# Designing a nanobody against a DUF2237 domain-containing protein

The site on this DUF2237 domain-containing protein poses a problem of mixed chemistry. It consists mostly of loops, where nonpolar side chains lie among charged groups and exposed backbone. A binder must cover the greasy patches while finding partners for the polar groups that it takes away from water.

Target sequence: MAERNVLGGELEQCGTSPMTGFYRDGCCTSGPEDLGSHTICAVVTSEFLEHQRGIGNDLATPMPEYGFPGLVPGDRWCVTALNWARAHRDGAAAHVVLAATNEAVLRVVPLEALRQHAVDVPPDLSSLT

Starting nanobody sequence: AVQLQASGGGFVQPGGSLRLSCAASGFTSNKIPSGWFRQAPGKEREFVSYIDGLGDITYYADSVKGRFTISRDNSKNTVYLQMNSLRAEDTATYYCAKKLDDQYFSRSYEYPYWGQGTQVTVSS

Predicted complex (target, then binder):
Amino acid sequence: MAERNVLGGELEQCGTSPMTGFYRDGCCTSGPEDLGSHTICAVVTSEFLEHQRGIGNDLATPMPEYGFPGLVPGDRWCVTALNWARAHRDGAAAHVVLAATNEAVLRVVPLEALRQHAVDVPPDLSSLT
Amino acid sequence: AVQLQASGGGFVQPGGSLRLSCAASGFTSNKIPSGWFRQAPGKEREFVSYIDGLGDITYYADSVKGRFTISRDNSKNTVYLQMNSLRAEDTATYYCAKKLDDQYFSRSYEYPYWGQGTQVTVSS
Repeated sequence: MAERNVLGGELEQCGTSPMTGFYRDGCCTSGPEDLGSHTICAVVTSEFLEHQRGIGNDLATPMPEYGFPGLVPGDRWCVTALNWARAHRDGAAAHVVLAATNEAVLRVVPLEALRQHAVDVPPDLSSLT
Repeated sequence: AVQLQASGGGFVQPGGSLRLSCAASGFTSNKIPSGWFRQAPGKEREFVSYIDGLGDITYYADSVKGRFTISRDNSKNTVYLQMNSLRAEDTATYYCAKKLDDQYFSRSYEYPYWGQGTQVTVSS
């Protein structure tokens, strides 16, 4: 019933401070209304925020009348798949929380690209190799 | 000061075409996401189309898909709406709008910057 993450599990909450998600429910859930596909749970960095501003996506300036608080580095946010992919190609990708990233993104971004920037890699997988 | 100038409206027969332009000035970037909205008398403004700052990502209201095309020329700081196969129901004042981010873009209250309208009249 719940949406699934890119690891095959139930989609986990991305963040609530600031409250993220297309539906502002803290989760990177997506539906037909989400034309932008806000499916990647990013941990934004200063480099990512500057890259996004440079391509016309200012995620740092607060717009409180629209319910957007502006982001600072370290905030978790459900970002659009295509803009994250642009940042990845340009060497400015934000970190990713895989357990909170919606599997729907895999139609746009390969899992390997997301894994390169993951912050939630299980340490027991490292010890098995 | 930020200004958006919409132009290109006029009278056209059903099935005809028009191209609207939205020229921007006063922004510090020519890569600002943009939308087109329209409003018939006595009705609320409705979403028509959206284009991102680079022009690679576009969205359309269902009522105009396949007939309207949004585009941009960032060297001229101008956004266009090509309207083909026009119908009487497309008669409205058309407004261009801009916002700074890709968070929600299909409702008029999500846009802080607006141009003056240009009238499109499709008469049978």

Numbering is sequential along each chain, not by an antibody scheme. Each trial makes one or more swaps in the incumbent, the best design so far, and is compared with it. All structures and binding effects are computed estimates that only experiments could confirm.

## Trial 1: p.Asp56Tyr

The CDR2 swap p.Asp56Tyr is predicted to impair binding. Asp56 forms a salt bridge with target Arg86, which neutral tyrosine cannot reproduce. The variant has no reliable model, so the lost charge pairing is an inferred cause.

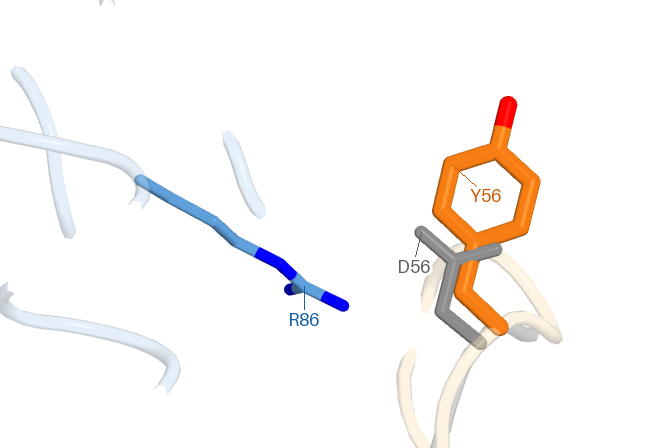
The swap p.Asp56Tyr beside target Arg86, with the old side chain gray, the new one orange and the target blue. Here and below, any dashes link polar atoms that lie close in one sampled model; a bond that most other predictions lack is treated as absent in the text.

## Trial 2: p.Asp56Thr and p.Pro112Val

With p.Asp56Thr in CDR2 and p.Pro112Val in CDR3, predicted binding is weaker. Threonine removes the charge facing target Arg86, while valine replaces a ring resting on target Met63 and Tyr66. The new contacts are uncertain, and neither swap can be blamed alone.

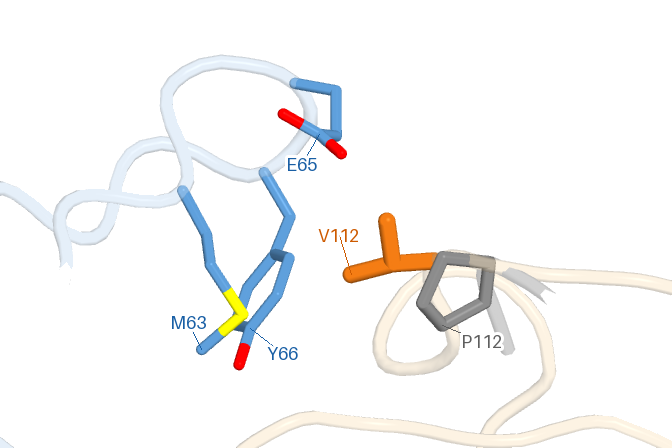
The swap p.Pro112Val with target Met63, Glu65 and Tyr66.

## Trial 3: p.Leu54Tyr

In CDR2, p.Leu54Tyr is predicted to be deleterious. Leu54 lies against Ile55 and Arg86, both in target helices. A longer, rigid aromatic side chain may fit poorly there, although its placement is unresolved.

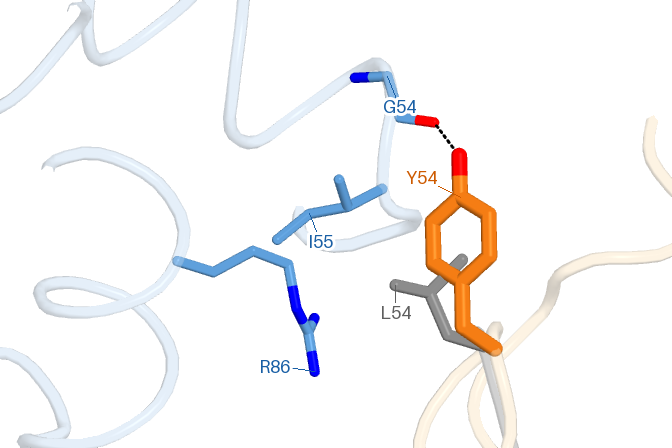
The swap p.Leu54Tyr with target Gly54, Ile55 and Arg86.

## Trial 4: p.Pro112Met

The CDR3 swap p.Pro112Met is predicted to diminish binding. Proline both contacts target Met63 and Tyr66 and restrains its own backbone. No dependable pose emerges, but methionine, like valine, probably gives up that restraint despite being nonpolar.

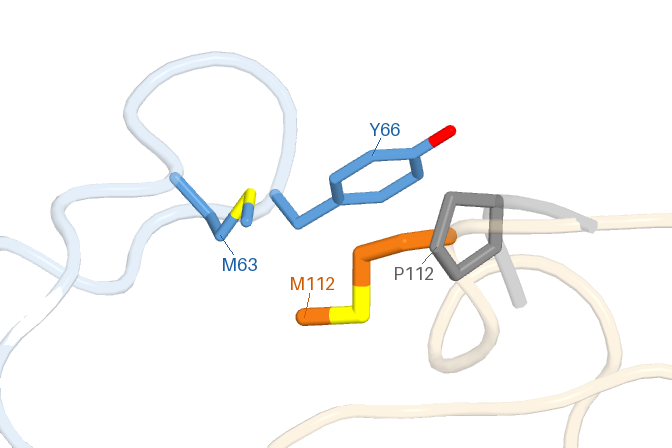
The swap p.Pro112Met with target Met63 and Tyr66.

## Trial 5: p.Ile57Leu

The CDR2 variant p.Ile57Leu is inferior by the score, so the starting design remains the incumbent. Ile57 meets Leu82 on a target helix. Leucine's contacts are uncertain, but since it differs only in branching, shape seems to matter here.

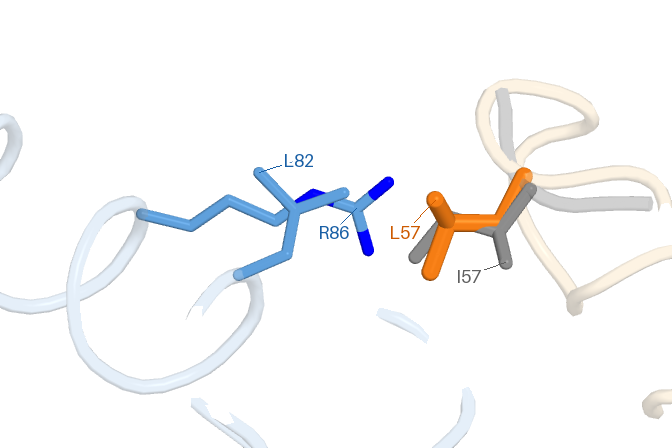
The swap p.Ile57Leu with target Leu82 and Arg86.

## Trial 6: p.Tyr104Ile and p.Tyr109Trp

Together, the CDR3 swaps p.Tyr104Ile and p.Tyr109Trp are predicted to improve binding, and both are carried forward. Isoleucine keeps tyrosine's contact with target Phe22, and position 109 still only grazes target Tyr66. Binder Gln103 loses its hydrogen bond to target Trp77. These contacts do not explain the gain, and neither swap earns separate credit.

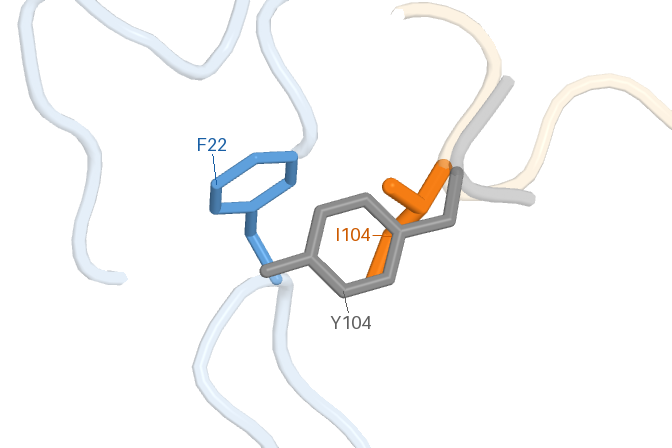
The swap p.Tyr104Ile with target Phe22.

## Trial 7: p.Ile57Leu

On the new incumbent, p.Ile57Leu is again predicted to impair binding. Ile57 now touches both Leu82 and Arg86 of the target, whereas leucine cannot be placed reliably. The same result in two backgrounds supports a preference for isoleucine's shape.

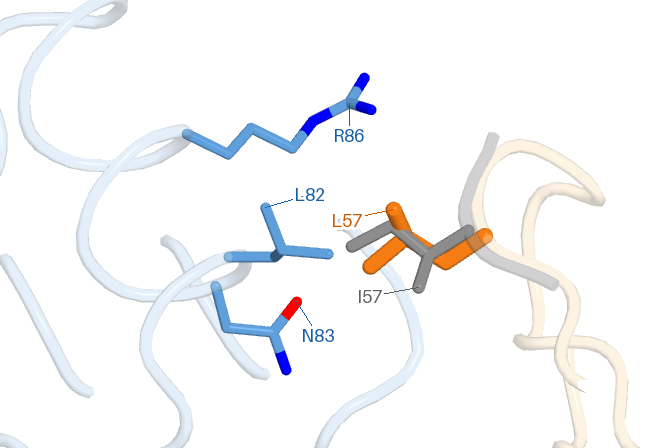
The swap p.Ile57Leu with target Leu82, Asn83 and Arg86.

## Trial 8: p.Ile57Leu and p.Gln103Phe

When p.Ile57Leu is paired with p.Gln103Phe in CDR3, predicted binding is far weaker. Gln103 lies against target Phe68 and Trp77 and hydrogen-bonds to target Arg24, a bond phenylalanine cannot make. The drop exceeds that of p.Ile57Leu alone, suggesting an added cost from the ring's bulk or the missing amide, though no trustworthy structure shows which.

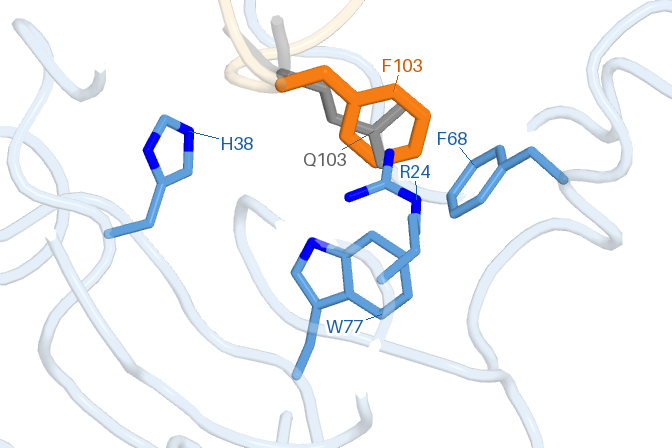
The swap p.Gln103Phe with target Arg24, His38, Phe68 and Trp77.

## Trial 9: p.Trp109Glu

The CDR3 swap p.Trp109Glu is predicted to be beneficial and joins the incumbent. Like tryptophan, glutamate hardly reaches target Tyr66, but binder Ser106 gains a hydrogen bond to the backbone of target Glu33. The benefit may be indirect: a charged residue could suit this peripheral position and let the loop settle differently.

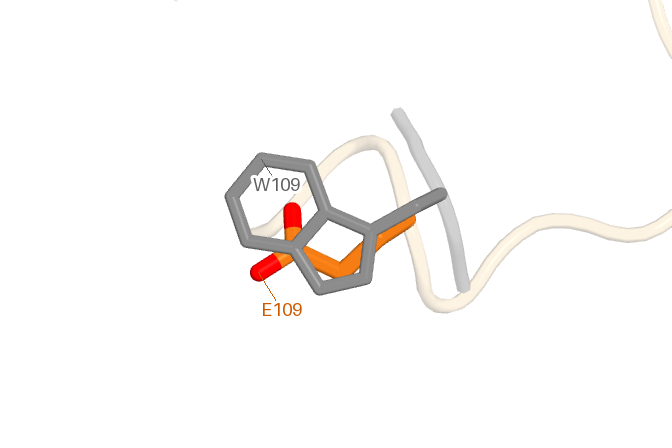
The swap p.Trp109Glu, with no target residue near enough to be drawn.

## Trial 10: p.Ile57Trp

In CDR2, p.Ile57Trp is predicted to be strongly deleterious. Tryptophan still contacts target Leu82 and Arg86, but the interface changes elsewhere. Binder Tyr59 leaves target Gly36, and binder Asp102 loses hydrogen bonds to target His38 and Thr80. New bonds from binder Gln103 and Ile104 to target His38 apparently do not compensate. The large indole may displace the binder from its seat.

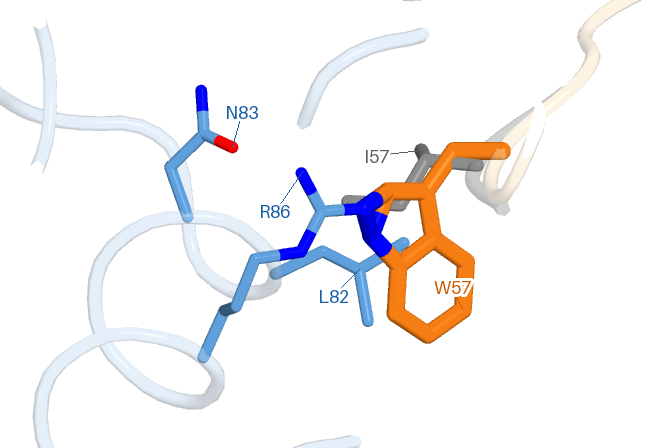
The swap p.Ile57Trp with target Leu82, Asn83 and Arg86.

## Trial 11: p.Ser106Gly

The CDR3 swap p.Ser106Gly is predicted to diminish binding greatly. Glycine lacks the hydroxyl with which serine can bond to the backbone of target Glu33, and it makes loops more flexible. Either could contribute, as the variant's geometry is uncertain.

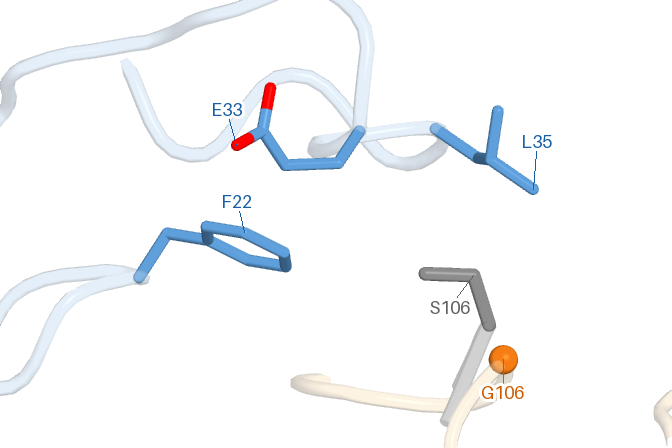
The swap p.Ser106Gly with target Phe22, Glu33 and Leu35.

## Trial 12: p.Asp102Glu and p.Glu110His

The CDR3 pair p.Asp102Glu and p.Glu110His is far inferior by the score. Asp102 hydrogen-bonds to target His38 and Asn57 through its backbone, and to target Asn57, Thr80 and Asn83 through its side chain. Of these bonds, glutamate retains only the backbone link to Asn57 and the bond to Asn83. His110, meanwhile, settles against target Tyr66, which Glu110 merely brushes. The extra methylene at position 102 plausibly upsets a closely spaced network, but the swaps are not tested separately.

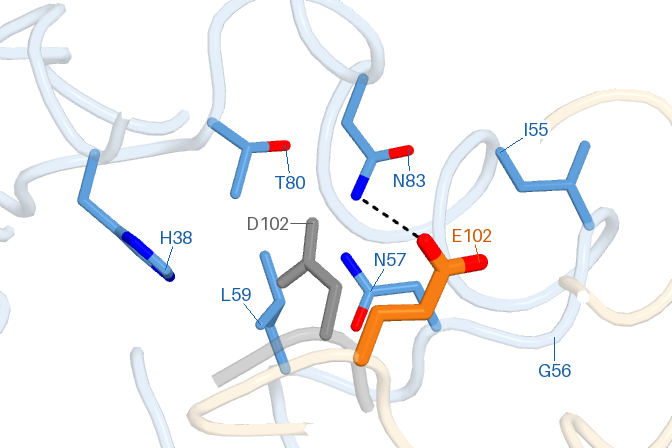
The swap p.Asp102Glu with target residues including His38, Asn57, Thr80 and Asn83.

## Trial 13: p.Phe105Thr

With p.Phe105Thr in CDR3, predicted binding is much weaker. The phenyl ring covers target Leu35 and Gly36, where glycine leaves the backbone accessible to a flat partner. Small, polar threonine probably cannot cover this surface, although its position is not established.

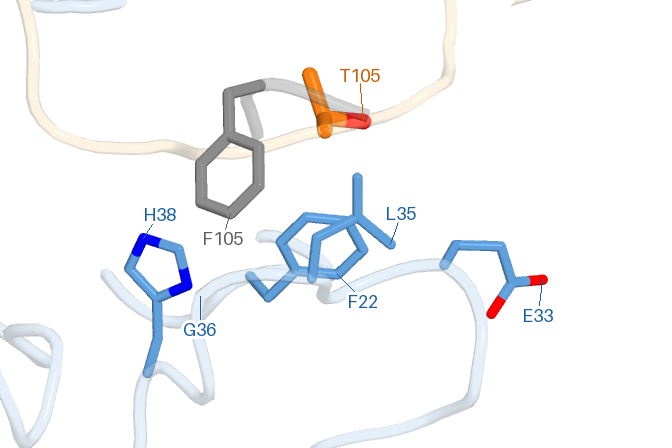
The swap p.Phe105Thr with target Phe22, Glu33, Leu35, Gly36 and His38.

## Trial 14: p.Ser106Arg

The CDR3 swap p.Ser106Arg is predicted to impair binding severely. Arginine can donate hydrogen bonds but is probably too long to copy serine's link to target Glu33, and it yields no reliable pose. Taken with glycine, it suggests that this position needs a short polar side chain.

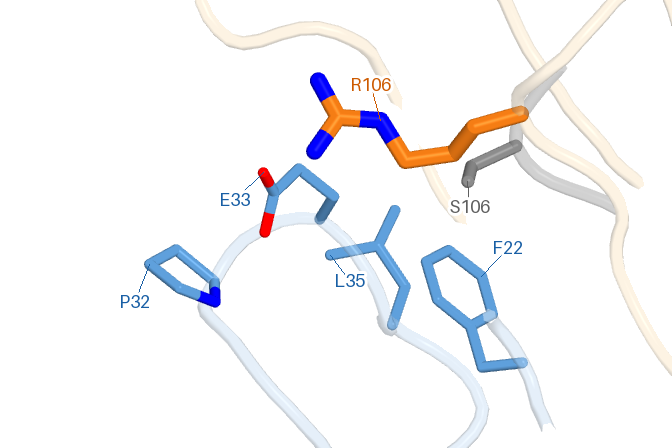
The swap p.Ser106Arg with target Phe22, Pro32, Glu33 and Leu35.

## Trial 15: p.Tyr59Ile

In CDR2, p.Tyr59Ile is predicted to be highly deleterious. Tyr59 shares the target's Leu35 and Gly36 patch with binder Phe105. Isoleucine's contacts are unresolved, but the result suggests that a branched nonpolar group cannot stand in for the broad ring.

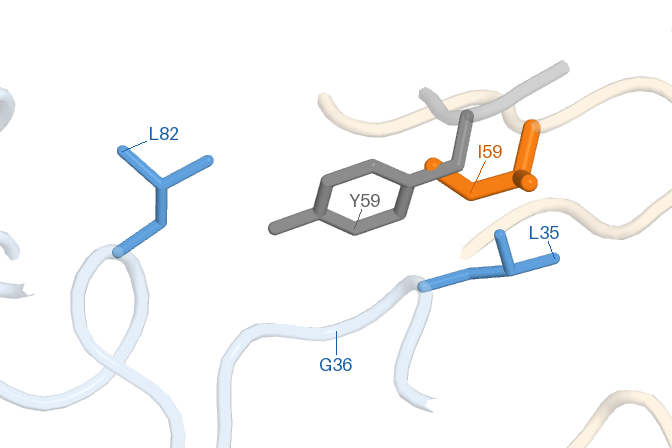
The swap p.Tyr59Ile with target Leu35, Gly36 and Leu82.

## Trial 16: p.Asp101Asn

The CDR3 swap p.Asp101Asn is predicted to boost binding greatly and is kept. Aspartate only skims the target loop from Gly56 to Leu59. Asparagine rests against target Asn57 and Leu59 and hydrogen-bonds to the backbone of target Asp58. A likely reason is that the amide supplies a donor while removing a negative charge near that acidic residue.

Elsewhere, binder Lys31 gains a bond to the backbone of target Gly54, and binder Leu100 gains contact with target Thr61 and Met63. Binder Asp102 loses its backbone bond to target His38.

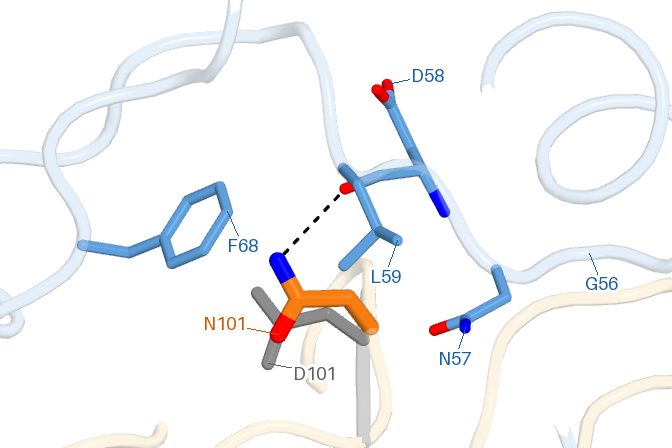
The swap p.Asp101Asn with target Gly56, Asn57, Asp58, Leu59 and Phe68.

## The overall best design

The last incumbent carries p.Asp101Asn, p.Tyr104Ile and p.Tyr109Glu relative to the start. Its predicted binding is far stronger than the start's, and its interface is modelled with confidence.

Final sequence: AVQLQASGGGFVQPGGSLRLSCAASGFTSNKIPSGWFRQAPGKEREFVSYIDGLGDITYYADSVKGRFTISRDNSKNTVYLQMNSLRAEDTATYYCAKKLNDQIFSRSEEYPYWGQGTQVTVSS

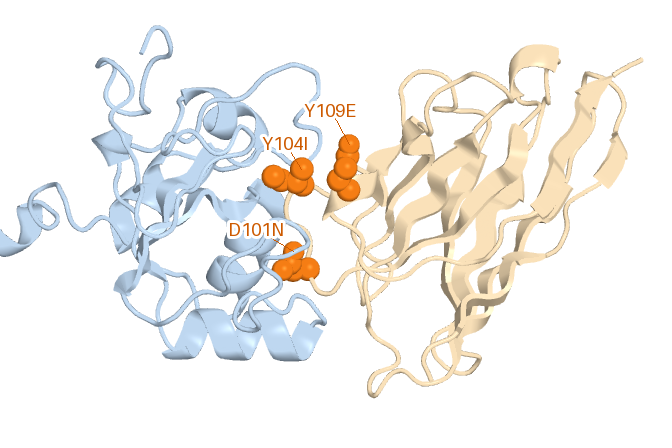
The whole final complex, with the target pale blue, the binder pale orange and side chains that differ from the start as orange spheres.

## What this target wants from a binder

In CDR3, the predictions favor polar side chains of matched length and charge. Neutral Asn101 meets the backbone of target Asp58, short Asp102 links target Asn57, Thr80 and Asn83, and Gln103 lies against target Phe68 and Trp77. The evidence for the latter two comes from paired swaps. Serine is preferred at binder position 106, although its bond to target Glu33 is not among the final model's contacts.

For nonpolar coverage, the predictions favor aromatic rings at binder positions 59 and 105 over target Leu35 and Gly36, and proline at 112 against target Met63 and Tyr66. Binder Ile104 is compatible with target Phe22, and peripheral position 109 does better with glutamate than tryptophan. Against the target helices, CDR2 supplies Leu54 and Ile57, with Asp52 and Asp56 beside target Arg86; in the final model Asp52 makes the salt bridge and Asp56 lies against the arginine.

The predictions argue against enlarging the aliphatic residues of CDR2 into aromatics, rebranching Ile57, removing the charge of Asp56, or giving up the binder's rings at 59, 105 and 112. Even a conservative swap needs checking at this site, where branching or a single charge can change the predicted result.